Scientist: What does a binder offer to a patch of β-strands studded with glutamates? Burying a carboxylate is costly without a polar partner, yet the leucine and alanine among them invite nonpolar packing. The target is the DUF6504 domain-containing protein from Candidatus Hakubella thermalkaliphila, and the binder is an antibody Fv.

Target: MGVALDLRRFVMGELIAENIEVTFEQRIGGKLPLAFRWRGEGYEIQKVLEVWEEHGLGKAPLRRPHWWQRRHRVHYIVKLEDGETYEIYWDRGSKKKDWTLLKRI

Starting Fv: VH: EVQLVESGGGLVQPGGSLRLSCAASGFTFRYYSMSWVRQAPGKGLEWVANIEKNENKKYYLDSLKGRFTISRDNAKNSLYLQMNSLRAEDTAVYYCARPHIYNPHRLGPWGQGTLVTVSS VL: DIQMTQSPSSLSASVGDRVTITCRASQGDSDSFAWYQQKPGKAPKLLLYAASTLQSGVPSRFSGSGSGTDFTLTISSLQPEDFATYYCQQGSGGIITFGQGTKVEIK

Modelled complex:
Amino acid sequence: MGVALDLRRFVMGELIAENIEVTFEQRIGGKLPLAFRWRGEGYEIQKVLEVWEEHGLGKAPLRRPHWWQRRHRVHYIVKLEDGETYEIYWDRGSKKKDWTLLKRI
Amino acid sequence: EVQLVESGGGLVQPGGSLRLSCAASGFTFRYYSMSWVRQAPGKGLEWVANIEKNENKKYYLDSLKGRFTISRDNAKNSLYLQMNSLRAEDTAVYYCARPHIYNPHRLGPWGQGTLVTVSS
Amino acid sequence: DIQMTQSPSSLSASVGDRVTITCRASQGDSDSFAWYQQKPGKAPKLLLYAASTLQSGVPSRFSGSGSGTDFTLTISSLQPEDFATYYCQQGSGGIITFGQGTKVEIK
């Protein structure tokens, strides 16, 4: 069970890191993703398995960043219609609030 | 889990009317187009009608226009088919089907179907 | 009016046989093409979409090909659970049209 299993799970996903166009339902306290387009193809989200917020520094961290300079991402683990599991996120703190398909798990 | 449950089928005389319902659950109904497909006993599938998510656009098999009306109530997660001036050839199992969110021609999941029998 | 003609209308086959079903559309300007499987007493099940893309959970012995007006469904090695009726389906605009069906029976 040890640390090695956790590290392999962390590494086993296929990194994609591409922008996607997400169809979502706006809800109190967040967004429920329903489907997205990736490379011209549309995919239904069958199930949202996990949701969490990530707070981190941006691309080029300041020496002493202020709290308002931190990234606020909302991550989702989703099962798509192809039976595969993916991680997507959107950046709550960015001006565009773009969605990213981060990896295939 | 996504569920579609049809109801309202039964025996009706020629010239009569019947209203079918499809109760949807397990998904955000208002974001999807919805379809009716029928199948006469021992026969193939025949698409009946489609309604877009915003209720403004409806499509019908040409031979059914004027007799059948598709509608939806997004607050009740329900799809309807009003069938008027029924004929013996309308005897069929009627299925409710959910199109893909991005491709309205790709049908599934489907309900279990409800039987409509038009007979004297 | 778009018409979809499947061939054959029925066939008898044995487990392990290669089965080929064809579908011809009267017009070649469709927006989509799919294949469905239906077993007695059950609702249809999507097998393939976009002519050749397998739906999730569909075994790889199913394959599809074709474009324009001519489409083919192939089952490379028929299994006992594959005895069913198969329908092709075309979509154009707001309209959906099914083929008349092909019944695959035990020989």
């Amino acid at each position: 069970m040890g640390v090695a299993l956790d590290l392999r799970r962390f590494v086993m996903g296929e990194l994609i890191a591409e922008n996607i166009e997400v169809t979502f339902e706006q809800r109190i306290g967040g967004k429920l993703p329903l489907a997205f387009r990736w490379r011209g193809e549309g995919y239904e989200i069958q199930k949202v398995l996990e949701v969490w917020e990530e707070h981190g520094l941006g691309k080029a961290p300041l020496r002493r960043p202020h709290w308002w300079q931190r990234r606020h991402r909302v991550h989702y683990i989703v099962k798509l219609e192809d039976g595969e599991t993916y991680e997507i996120y959107w950046d709550r703190g960015s001006k565009k609030k773009d969605w990213t398909l981060l990896k295939r798990i | 889990e996504v569920q579609l449950v049809e109801s309202g089928g039964g025996l009706v005389q020629p010239g009569g009317s019947l209203r079918l319902s499809c109760a949807a659950s397990g998904f955000t109904f208002r974001y999807y187009s919805m379809s009716w497909v029928r199948q006469a006993p021992g026969k193939g599938l025949e698409w009946v009608a489609n309604i877009e998510k915003n209720e403004n656009k409806k499509y019908y098999l040409d031979s059914l226009k004027g007799r059948f009306t598709i509608s939806r109530d997004n607050a009740k997660n329900s799809l309807y088919l009003q069938m008027n001036s029924l004929r013996a050839e309308d005897t069929a199992v009627y299925y409710c089907a959910r199109p893909h969110i991005y491709n309205p021609h790709r049908l599934g999941p489907w309900g279990q179907g409800t039987l409509v029998t038009v007979s004297s | 009016d778009i018409q979809m003609t499947q061939s054959p209308s029925s066939l008898s086959a044995s487990v392990g046989d290669r089965v080929t079903i064809t579908c011809r559309a009267s017009q070649g300007d469709s927006d989509s093409f799919a294949w469905y499987q239906q077993k007695p007493g059950k609702a249809p099940k999507l097998l393939l979409y976009a002519a050749s893309t397998l739906q999730s959970g569909v075994p790889s012995r199913f394959s599809g090909s074709g474009s324009g007006t001519d489409f083919t469904l192939t089952i490379s090695s028929l299994q006992p659970e594959d005895f069913a009726t198969y329908y092709c389906q075309q979509g154009s605009g707001g309209i959906i049209t099914f083929g008349q069906g092909t019944k695959v029976e035990i020989k």

Colleague: Every structure and outcome here comes from prediction, and no affinity is measured. H: and L: mark the antibody's heavy and light chains, each numbered sequentially, and residues without a prefix belong to the target. Each design is made from the baseline, the best so far, and compared with it.

Scientist: What happens with H:Tyr32Trp + H:Arg106Thr?

Colleague: H:Tyr32, in CDR-H1, grazes Glu44, and H:Arg106, in CDR-H3, forms a salt bridge with Glu81. The design ranks far lower, with no reliable binding pose. Losing the charge pair is a plausible cause, but the two replacements aren't separated.

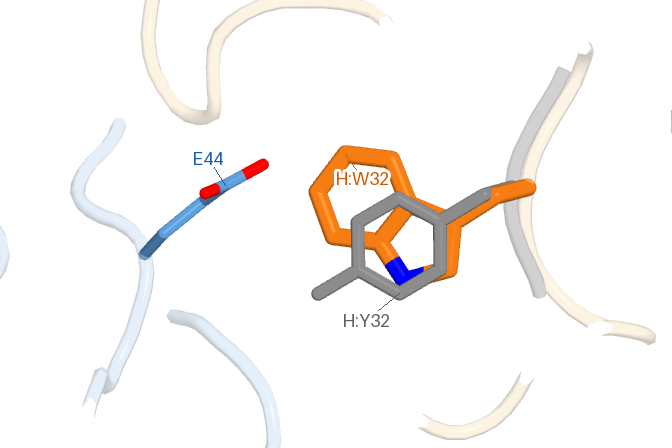
H:Tyr32Trp near Glu44, overlaid on the earlier pose, with the old side chain gray, the new one orange and target residues blue. The close-ups each come from a single predicted structure, whose polar contacts are dashed; the description keeps to bonds found in a majority of the models.

Scientist: And H:Arg30Asn, in CDR-H1?

Colleague: The arginine only brushes Glu25. Predicted affinity is about the same, so the baseline stays. Asparagine makes no lasting contact, which suggests this charge contributes little.

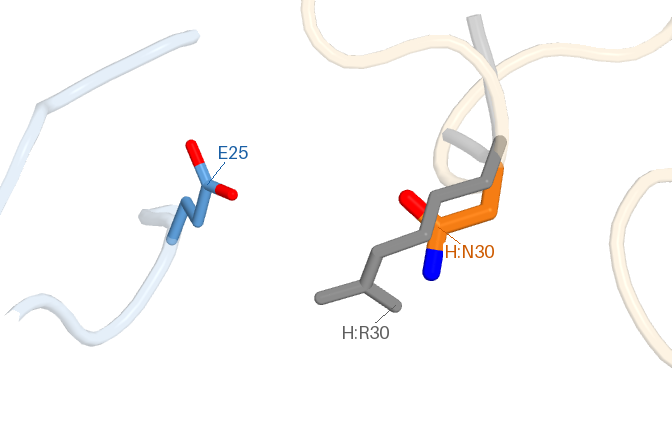
H:Arg30Asn beside Glu25.

Scientist: How about H:Tyr31Lys + H:Pro99Ser + H:Tyr102Trp?

Colleague: H:Tyr31 lies against Thr23, Glu25 and Leu34, and H:Pro99 skims Glu44. H:Tyr102 hydrogen-bonds to Thr23 and the backbone of Ala35 and Phe36, while packing on Ala35, Phe36, Arg37 and Gly42. The calculation strongly disfavors this design and cannot place it confidently. Changing both tyrosines may spoil their fit, and losing proline may loosen CDR-H3.

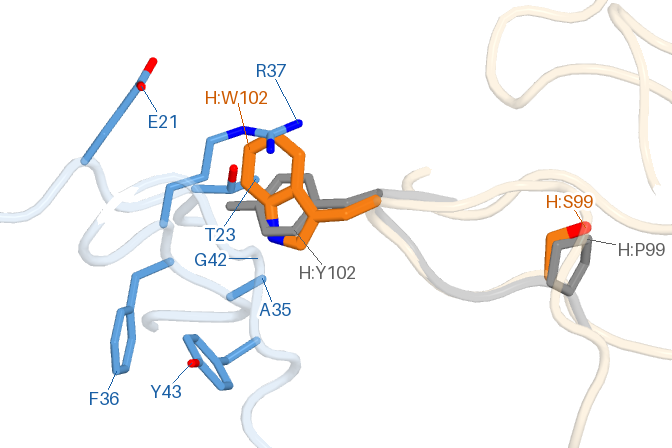
H:Tyr102Trp and H:Pro99Ser overlaid on the earlier pose, near Thr23, Ala35, Phe36 and Arg37.

Scientist: What does L:Ser56Phe do?

Colleague: This CDR-L2 serine rests against Asp82, in a target loop. The design ranks higher and becomes the baseline. Phenylalanine reaches Gly83 as well, perhaps covering more of the loop. In this model, H:Arg30 also forms a salt bridge with Glu25, and H:Tyr31 hydrogen-bonds to the Phe24 backbone.

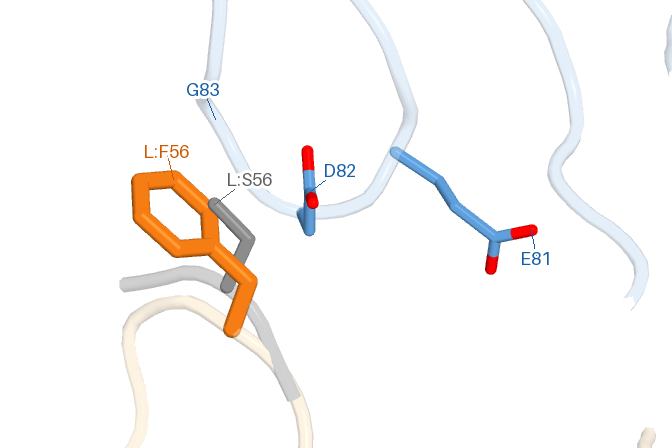
L:Ser56Phe beside Glu81, Asp82 and Gly83.

Scientist: Take H:Tyr32Lys + H:Ile101Val + H:Arg106His.

Colleague: H:Tyr32 grazes Glu44 and H:Arg106 pairs with Glu81. H:Ile101 packs on Ala35 and Glu44, with a backbone hydrogen bond to the latter. This is expected to be a much weaker binder, and its pose is uncertain. Valine offers less packing surface and histidine is mostly neutral, so the added lysine may be poor compensation.

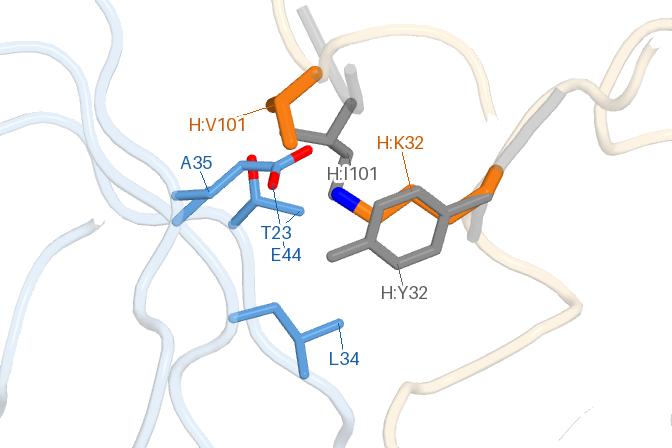
H:Ile101Val and H:Tyr32Lys overlaid on the earlier pose, near Leu34, Ala35 and Glu44.

Scientist: What about L:Phe56Asn, where the ring covers Asp82 and Gly83?

Colleague: It ranks about level, and phenylalanine stays. Asparagine touches only Asp82, so neither aromaticity nor the Gly83 contact seems necessary. The contacts don't fully explain phenylalanine's advantage over serine.

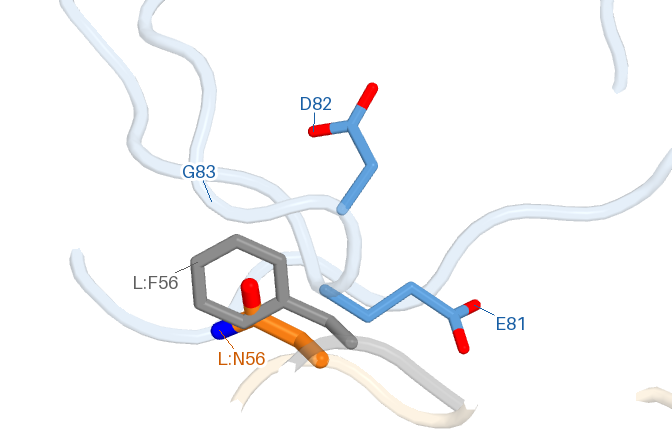
L:Phe56Asn beside Asp82 and Gly83.

Scientist: And H:Arg30Gly + H:Tyr102Phe + L:Phe56Ser?

Colleague: H:Arg30 pairs with Glu25, H:Tyr102 hydrogen-bonds to Thr23 and the Phe36 backbone, and L:Phe56 covers Asp82 and Gly83. Predicted affinity is lower. H:Gly30 loses contact, and L:Ser56 keeps only Asp82. H:Phe102 retains the ring's packing and adds Tyr43, but the hydrogen bonds vanish. Elsewhere, H:His100 gains packing on Glu81 and H:Tyr31 loses it on Phe24. The missing hydroxyl may matter, though returning to serine already undoes an earlier gain.

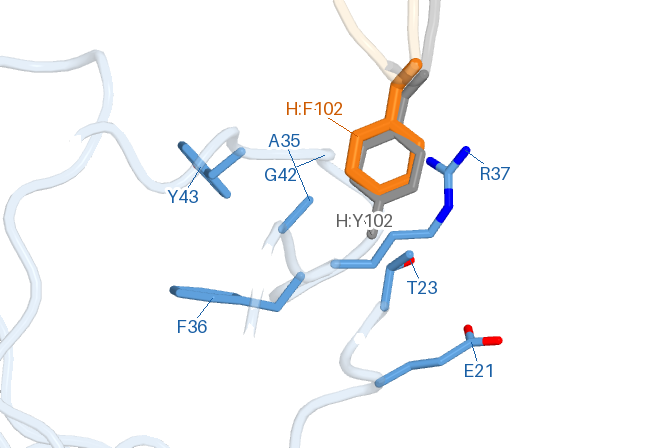
H:Tyr102Phe among Thr23, Ala35, Phe36, Arg37 and Tyr43.

Scientist: How does H:Tyr31Phe + H:Tyr102Gln + L:Phe56Ile fare?

Colleague: Both tyrosines pack and hydrogen-bond along the strands, H:Tyr31 around Phe24 and H:Tyr102 around Phe36, while L:Phe56 lies on the Asp82 loop. The combination is predicted to destabilize the complex greatly, leaving no dependable pose. Flexible glutamine may substitute poorly for a flat ring, but it isn't the only change.

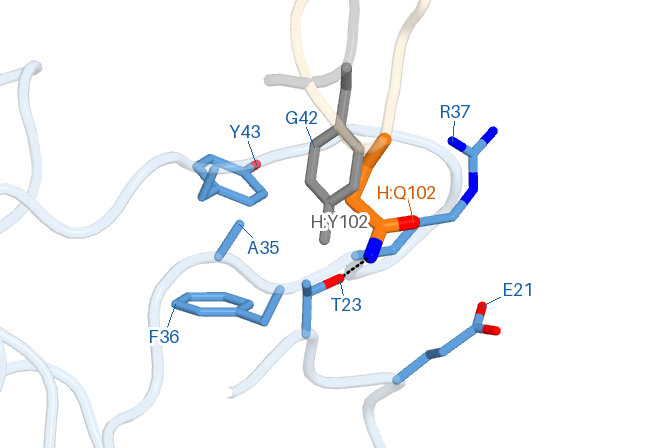
H:Tyr102Gln near Thr23, Ala35, Phe36 and Arg37.

Scientist: What about H:Tyr31His alone?

Colleague: The tyrosine spans Thr23, Phe24, Glu25 and Leu34 and hydrogen-bonds to the Phe24 backbone. The design ranks far lower, without a trustworthy pose. Histidine is aromatic too, but its smaller, more polar ring probably covers this surface less well.

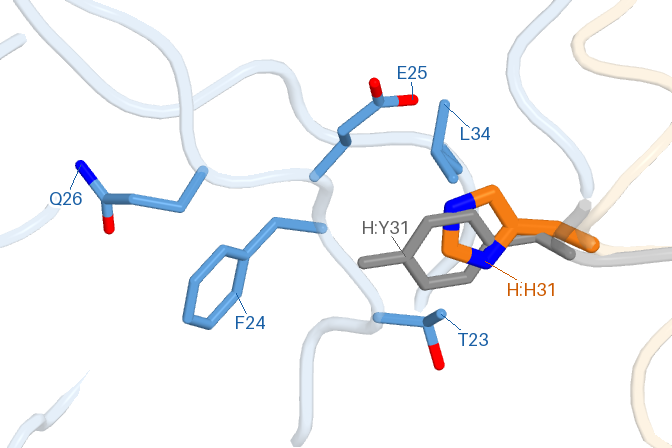
H:Tyr31His near Thr23, Phe24, Glu25 and Leu34.

Scientist: And H:Tyr102Asn by itself?

Colleague: That tyrosine sits against Ala35, Phe36, Arg37 and Gly42, hydrogen-bonding to Thr23 and the Phe36 backbone. Predicted affinity is much lower, and no convincing pose emerges. Asparagine can form hydrogen bonds, but it likely lacks the reach and broad face that tyrosine supplies together.

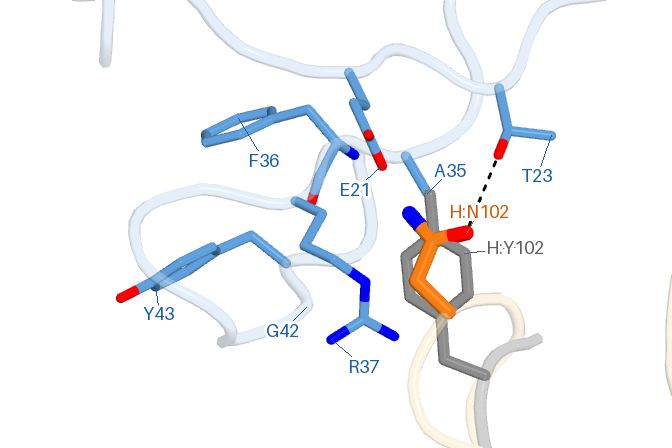
H:Tyr102Asn near Thr23, Ala35, Phe36 and Arg37.

Scientist: What follows from H:Ile101Asn?

Colleague: The isoleucine packs on Ala35 and Glu44 and makes a backbone hydrogen bond with Glu44. Asparagine is strongly disfavored by the calculation, which finds no secure pose. Backbone bonding remains possible in principle, so the likely cost is putting a polar amide where hydrocarbon packs.

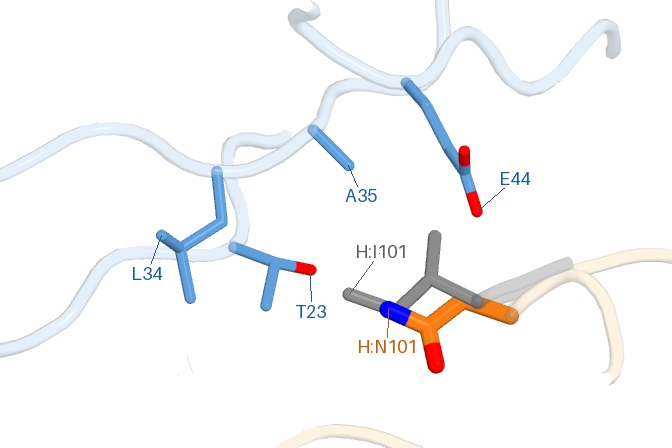
H:Ile101Asn overlaid on the earlier pose, near Ala35 and Glu44.

Scientist: H:Thr28, in CDR-H1, hydrogen-bonds to Glu25 and packs on it and Leu34. What does H:Thr28Lys do?

Colleague: It is expected to be a weaker binder. Lysine keeps Leu34 and forms a salt bridge with Glu25, but also approaches the positive Arg27. H:Tyr31 loses its contacts with Thr23 and Phe24, while H:Arg98 gains a salt bridge with Glu81 and H:His100 meets Gly42. Repulsion and shifted packing may outweigh the new charge pairs: even on an acidic surface, the neighbors matter.

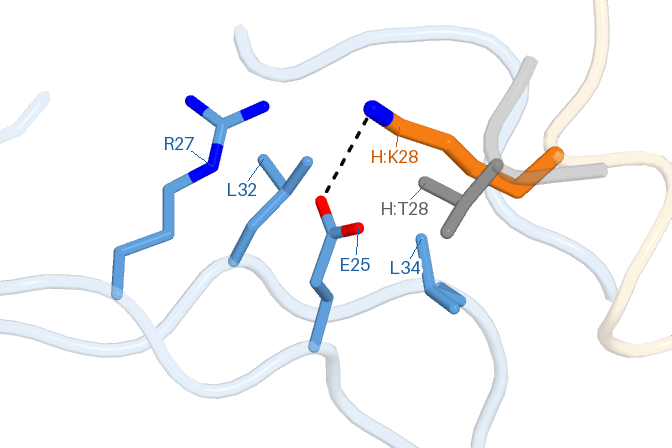
H:Thr28Lys among Glu25, Arg27 and Leu34.

Scientist: Consider H:Tyr32Trp + L:Tyr49Arg.

Colleague: H:Tyr32 grazes Glu44, and L:Tyr49, in the framework, has no steady contact. This pair is favored by the calculation and becomes the baseline. Tryptophan packs on Glu44 and arginine just reaches Glu41, though H:Tyr31 gives up Thr23 and its Phe24 hydrogen bond. The larger ring, the complementary charge or both could help. Since tryptophan is tolerated here, suspicion for the first design's drop shifts toward H:Arg106Thr.

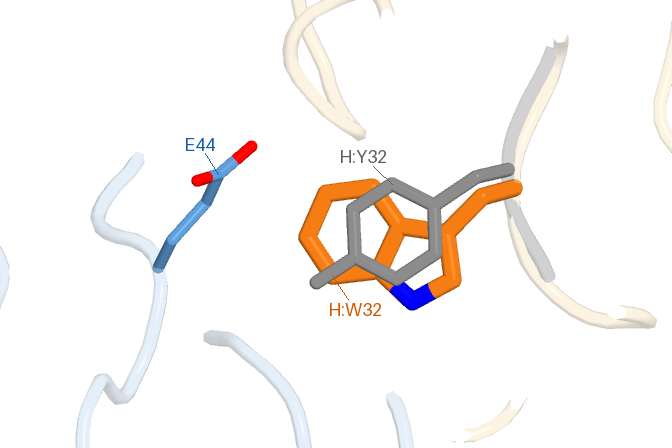
H:Tyr32Trp beside Glu44.

Scientist: What about H:Tyr31Phe + H:His100Leu + L:Arg49Gln?

Colleague: H:Tyr31 now packs on Glu25 and Leu34. H:His100 rests on Glu44 and hydrogen-bonds to Glu81, and L:Arg49 brushes Glu41. The design ranks far lower and cannot be positioned reliably. Each replacement removes a hydrogen-bond donor or a charge near glutamates, which may leave them poorly partnered.

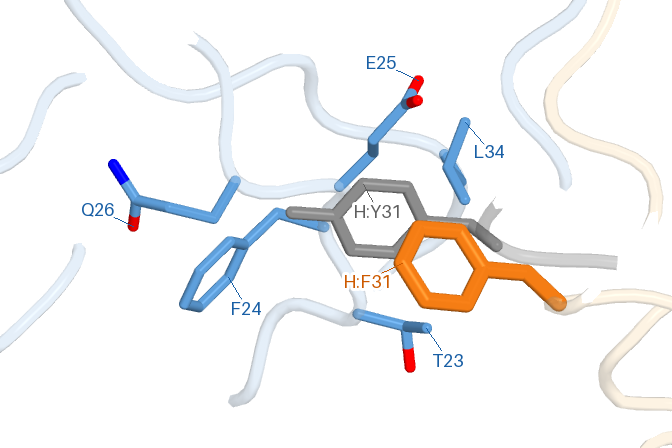
H:Tyr31Phe near Glu25 and Leu34.

Scientist: And H:Thr28Ile + H:Pro99Tyr + L:Phe56Trp?

Colleague: H:Thr28 hydrogen-bonds to Glu25, H:Pro99 skims Glu44, and L:Phe56 covers Asp82 and Gly83. Predicted affinity falls steeply, with the pose unresolved. Isoleucine cannot supply threonine's hydroxyl, and the larger rings may crowd the interface, but no single cause is isolated.

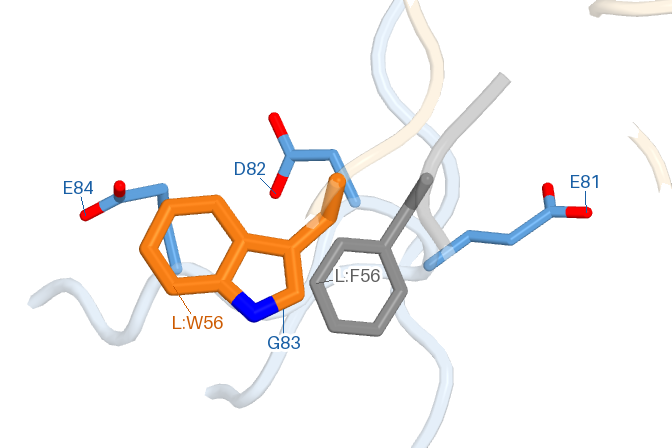
L:Phe56Trp near Asp82, Gly83 and Glu84.

Scientist: What does H:Glu55Ser do?

Colleague: This CDR-H2 glutamate has no persistent target contact. The ranking is essentially unchanged, and the baseline stands. Serine makes no contact either, so the position is probably too remote for its charge to matter much.

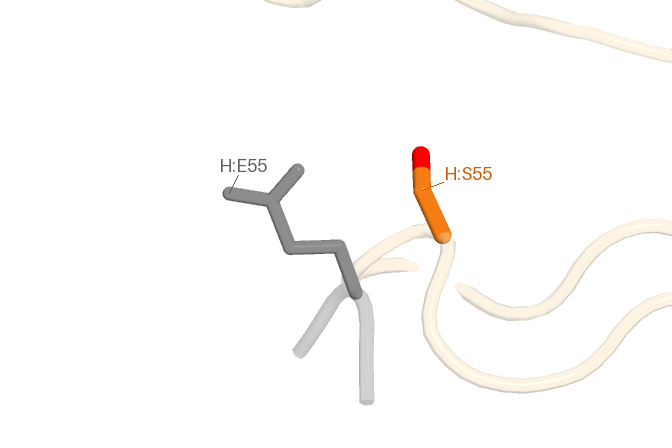
H:Glu55Ser, with no target residue close enough to be drawn.

Scientist: How about H:Thr28Ser + H:Arg30Gly + H:His105Asn?

Colleague: H:Thr28 hydrogen-bonds to Glu25 and packs on it and Leu34. H:Arg30 forms a salt bridge with Glu25, and H:His105, in CDR-H3, makes no steady contact. The set is predicted to stabilize the complex and becomes the baseline. Serine keeps the hydrogen bond and the Leu34 packing, while glycine and asparagine stay clear of the target. The contacts don't explain the gain, though the H:Arg30 salt bridge appears dispensable.

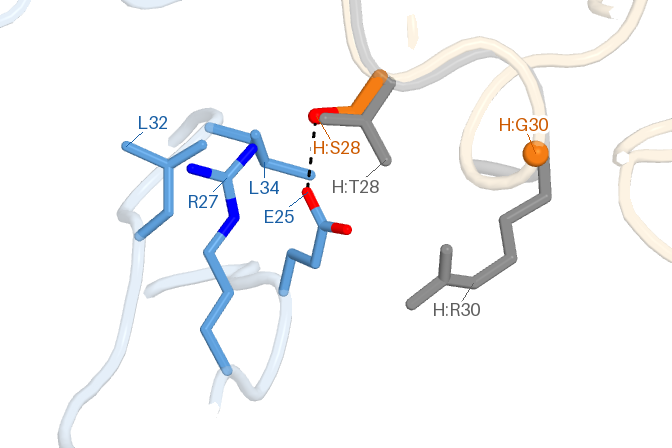
H:Thr28Ser and H:Arg30Gly near Glu25, Arg27 and Leu34.

Scientist: And H:Tyr31Phe + H:Trp32Ala + H:Tyr102Phe?

Colleague: H:Tyr31 packs on Glu25 and Leu34, H:Trp32 packs on Glu44, and H:Tyr102 hydrogen-bonds to Thr23 and the backbone of Ala35 and Phe36. This is expected to be a far weaker binder. Both phenylalanines keep their packing, and H:Ile101 gains Leu34, but alanine loses Glu44 and position H:102 loses its hydrogen bonds. Those losses probably account for the drop, in unknown proportions.

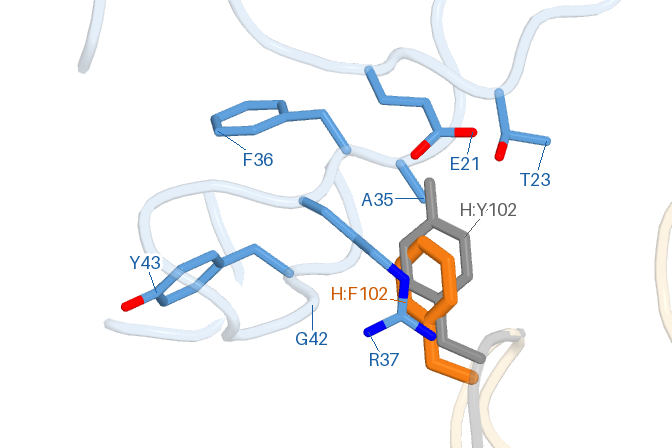
H:Tyr102Phe among Thr23, Ala35, Phe36 and Arg37.

Scientist: Which design is best overall?

Colleague: The one carrying H:Thr28Ser + H:Arg30Gly + H:Tyr32Trp + H:His105Asn + L:Tyr49Arg + L:Ser56Phe. It ranks far higher than the start, with a confidently predicted interface in which L:Arg49 forms a salt bridge with Glu41.

Its sequence: VH: EVQLVESGGGLVQPGGSLRLSCAASGFSFGYWSMSWVRQAPGKGLEWVANIEKNENKKYYLDSLKGRFTISRDNAKNSLYLQMNSLRAEDTAVYYCARPHIYNPNRLGPWGQGTLVTVSS VL: DIQMTQSPSSLSASVGDRVTITCRASQGDSDSFAWYQQKPGKAPKLLLRAASTLQFGVPSRFSGSGSGTDFTLTISSLQPEDFATYYCQQGSGGIITFGQGTKVEIK

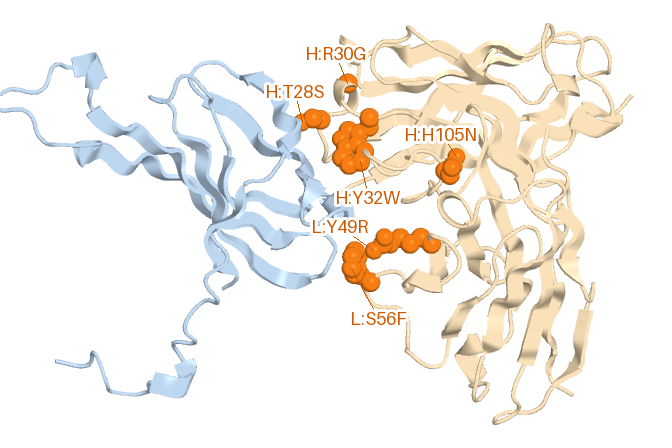
The final complex, with the target pale blue, the binder pale orange and side chains that differ from the start as orange spheres.

Scientist: So what does this target want from a binder?

Colleague: The predictions favor keeping H:Tyr31 over Glu25 and Leu34, nonpolar H:Ile101 against Ala35 and Glu44, and H:Tyr102 with both its ring and its hydroxyl, near Thr23, Ala35 and Phe36. A single smaller or more polar replacement at any of these ranks far lower.

Around that core, they favor well-placed partners for the glutamates: a small hydroxyl side chain at H:28 for Glu25, H:Arg98 for Glu44, and H:His100 for Glu81. H:Arg98 is never varied, and H:His100 changes only in combination. H:Trp32 and L:Arg49 are favored as a pair, and L:56 accepts phenylalanine or asparagine beside Asp82. H:30 and H:55 appear tolerant.

The calculations argue against lysine at H:28, close to Arg27, and against stripping the tyrosine hydroxyls or replacing H:Arg106, although those last two cautions rest on combined replacements. Positive charge seems useful only where it fits its neighbors and leaves the core packing intact.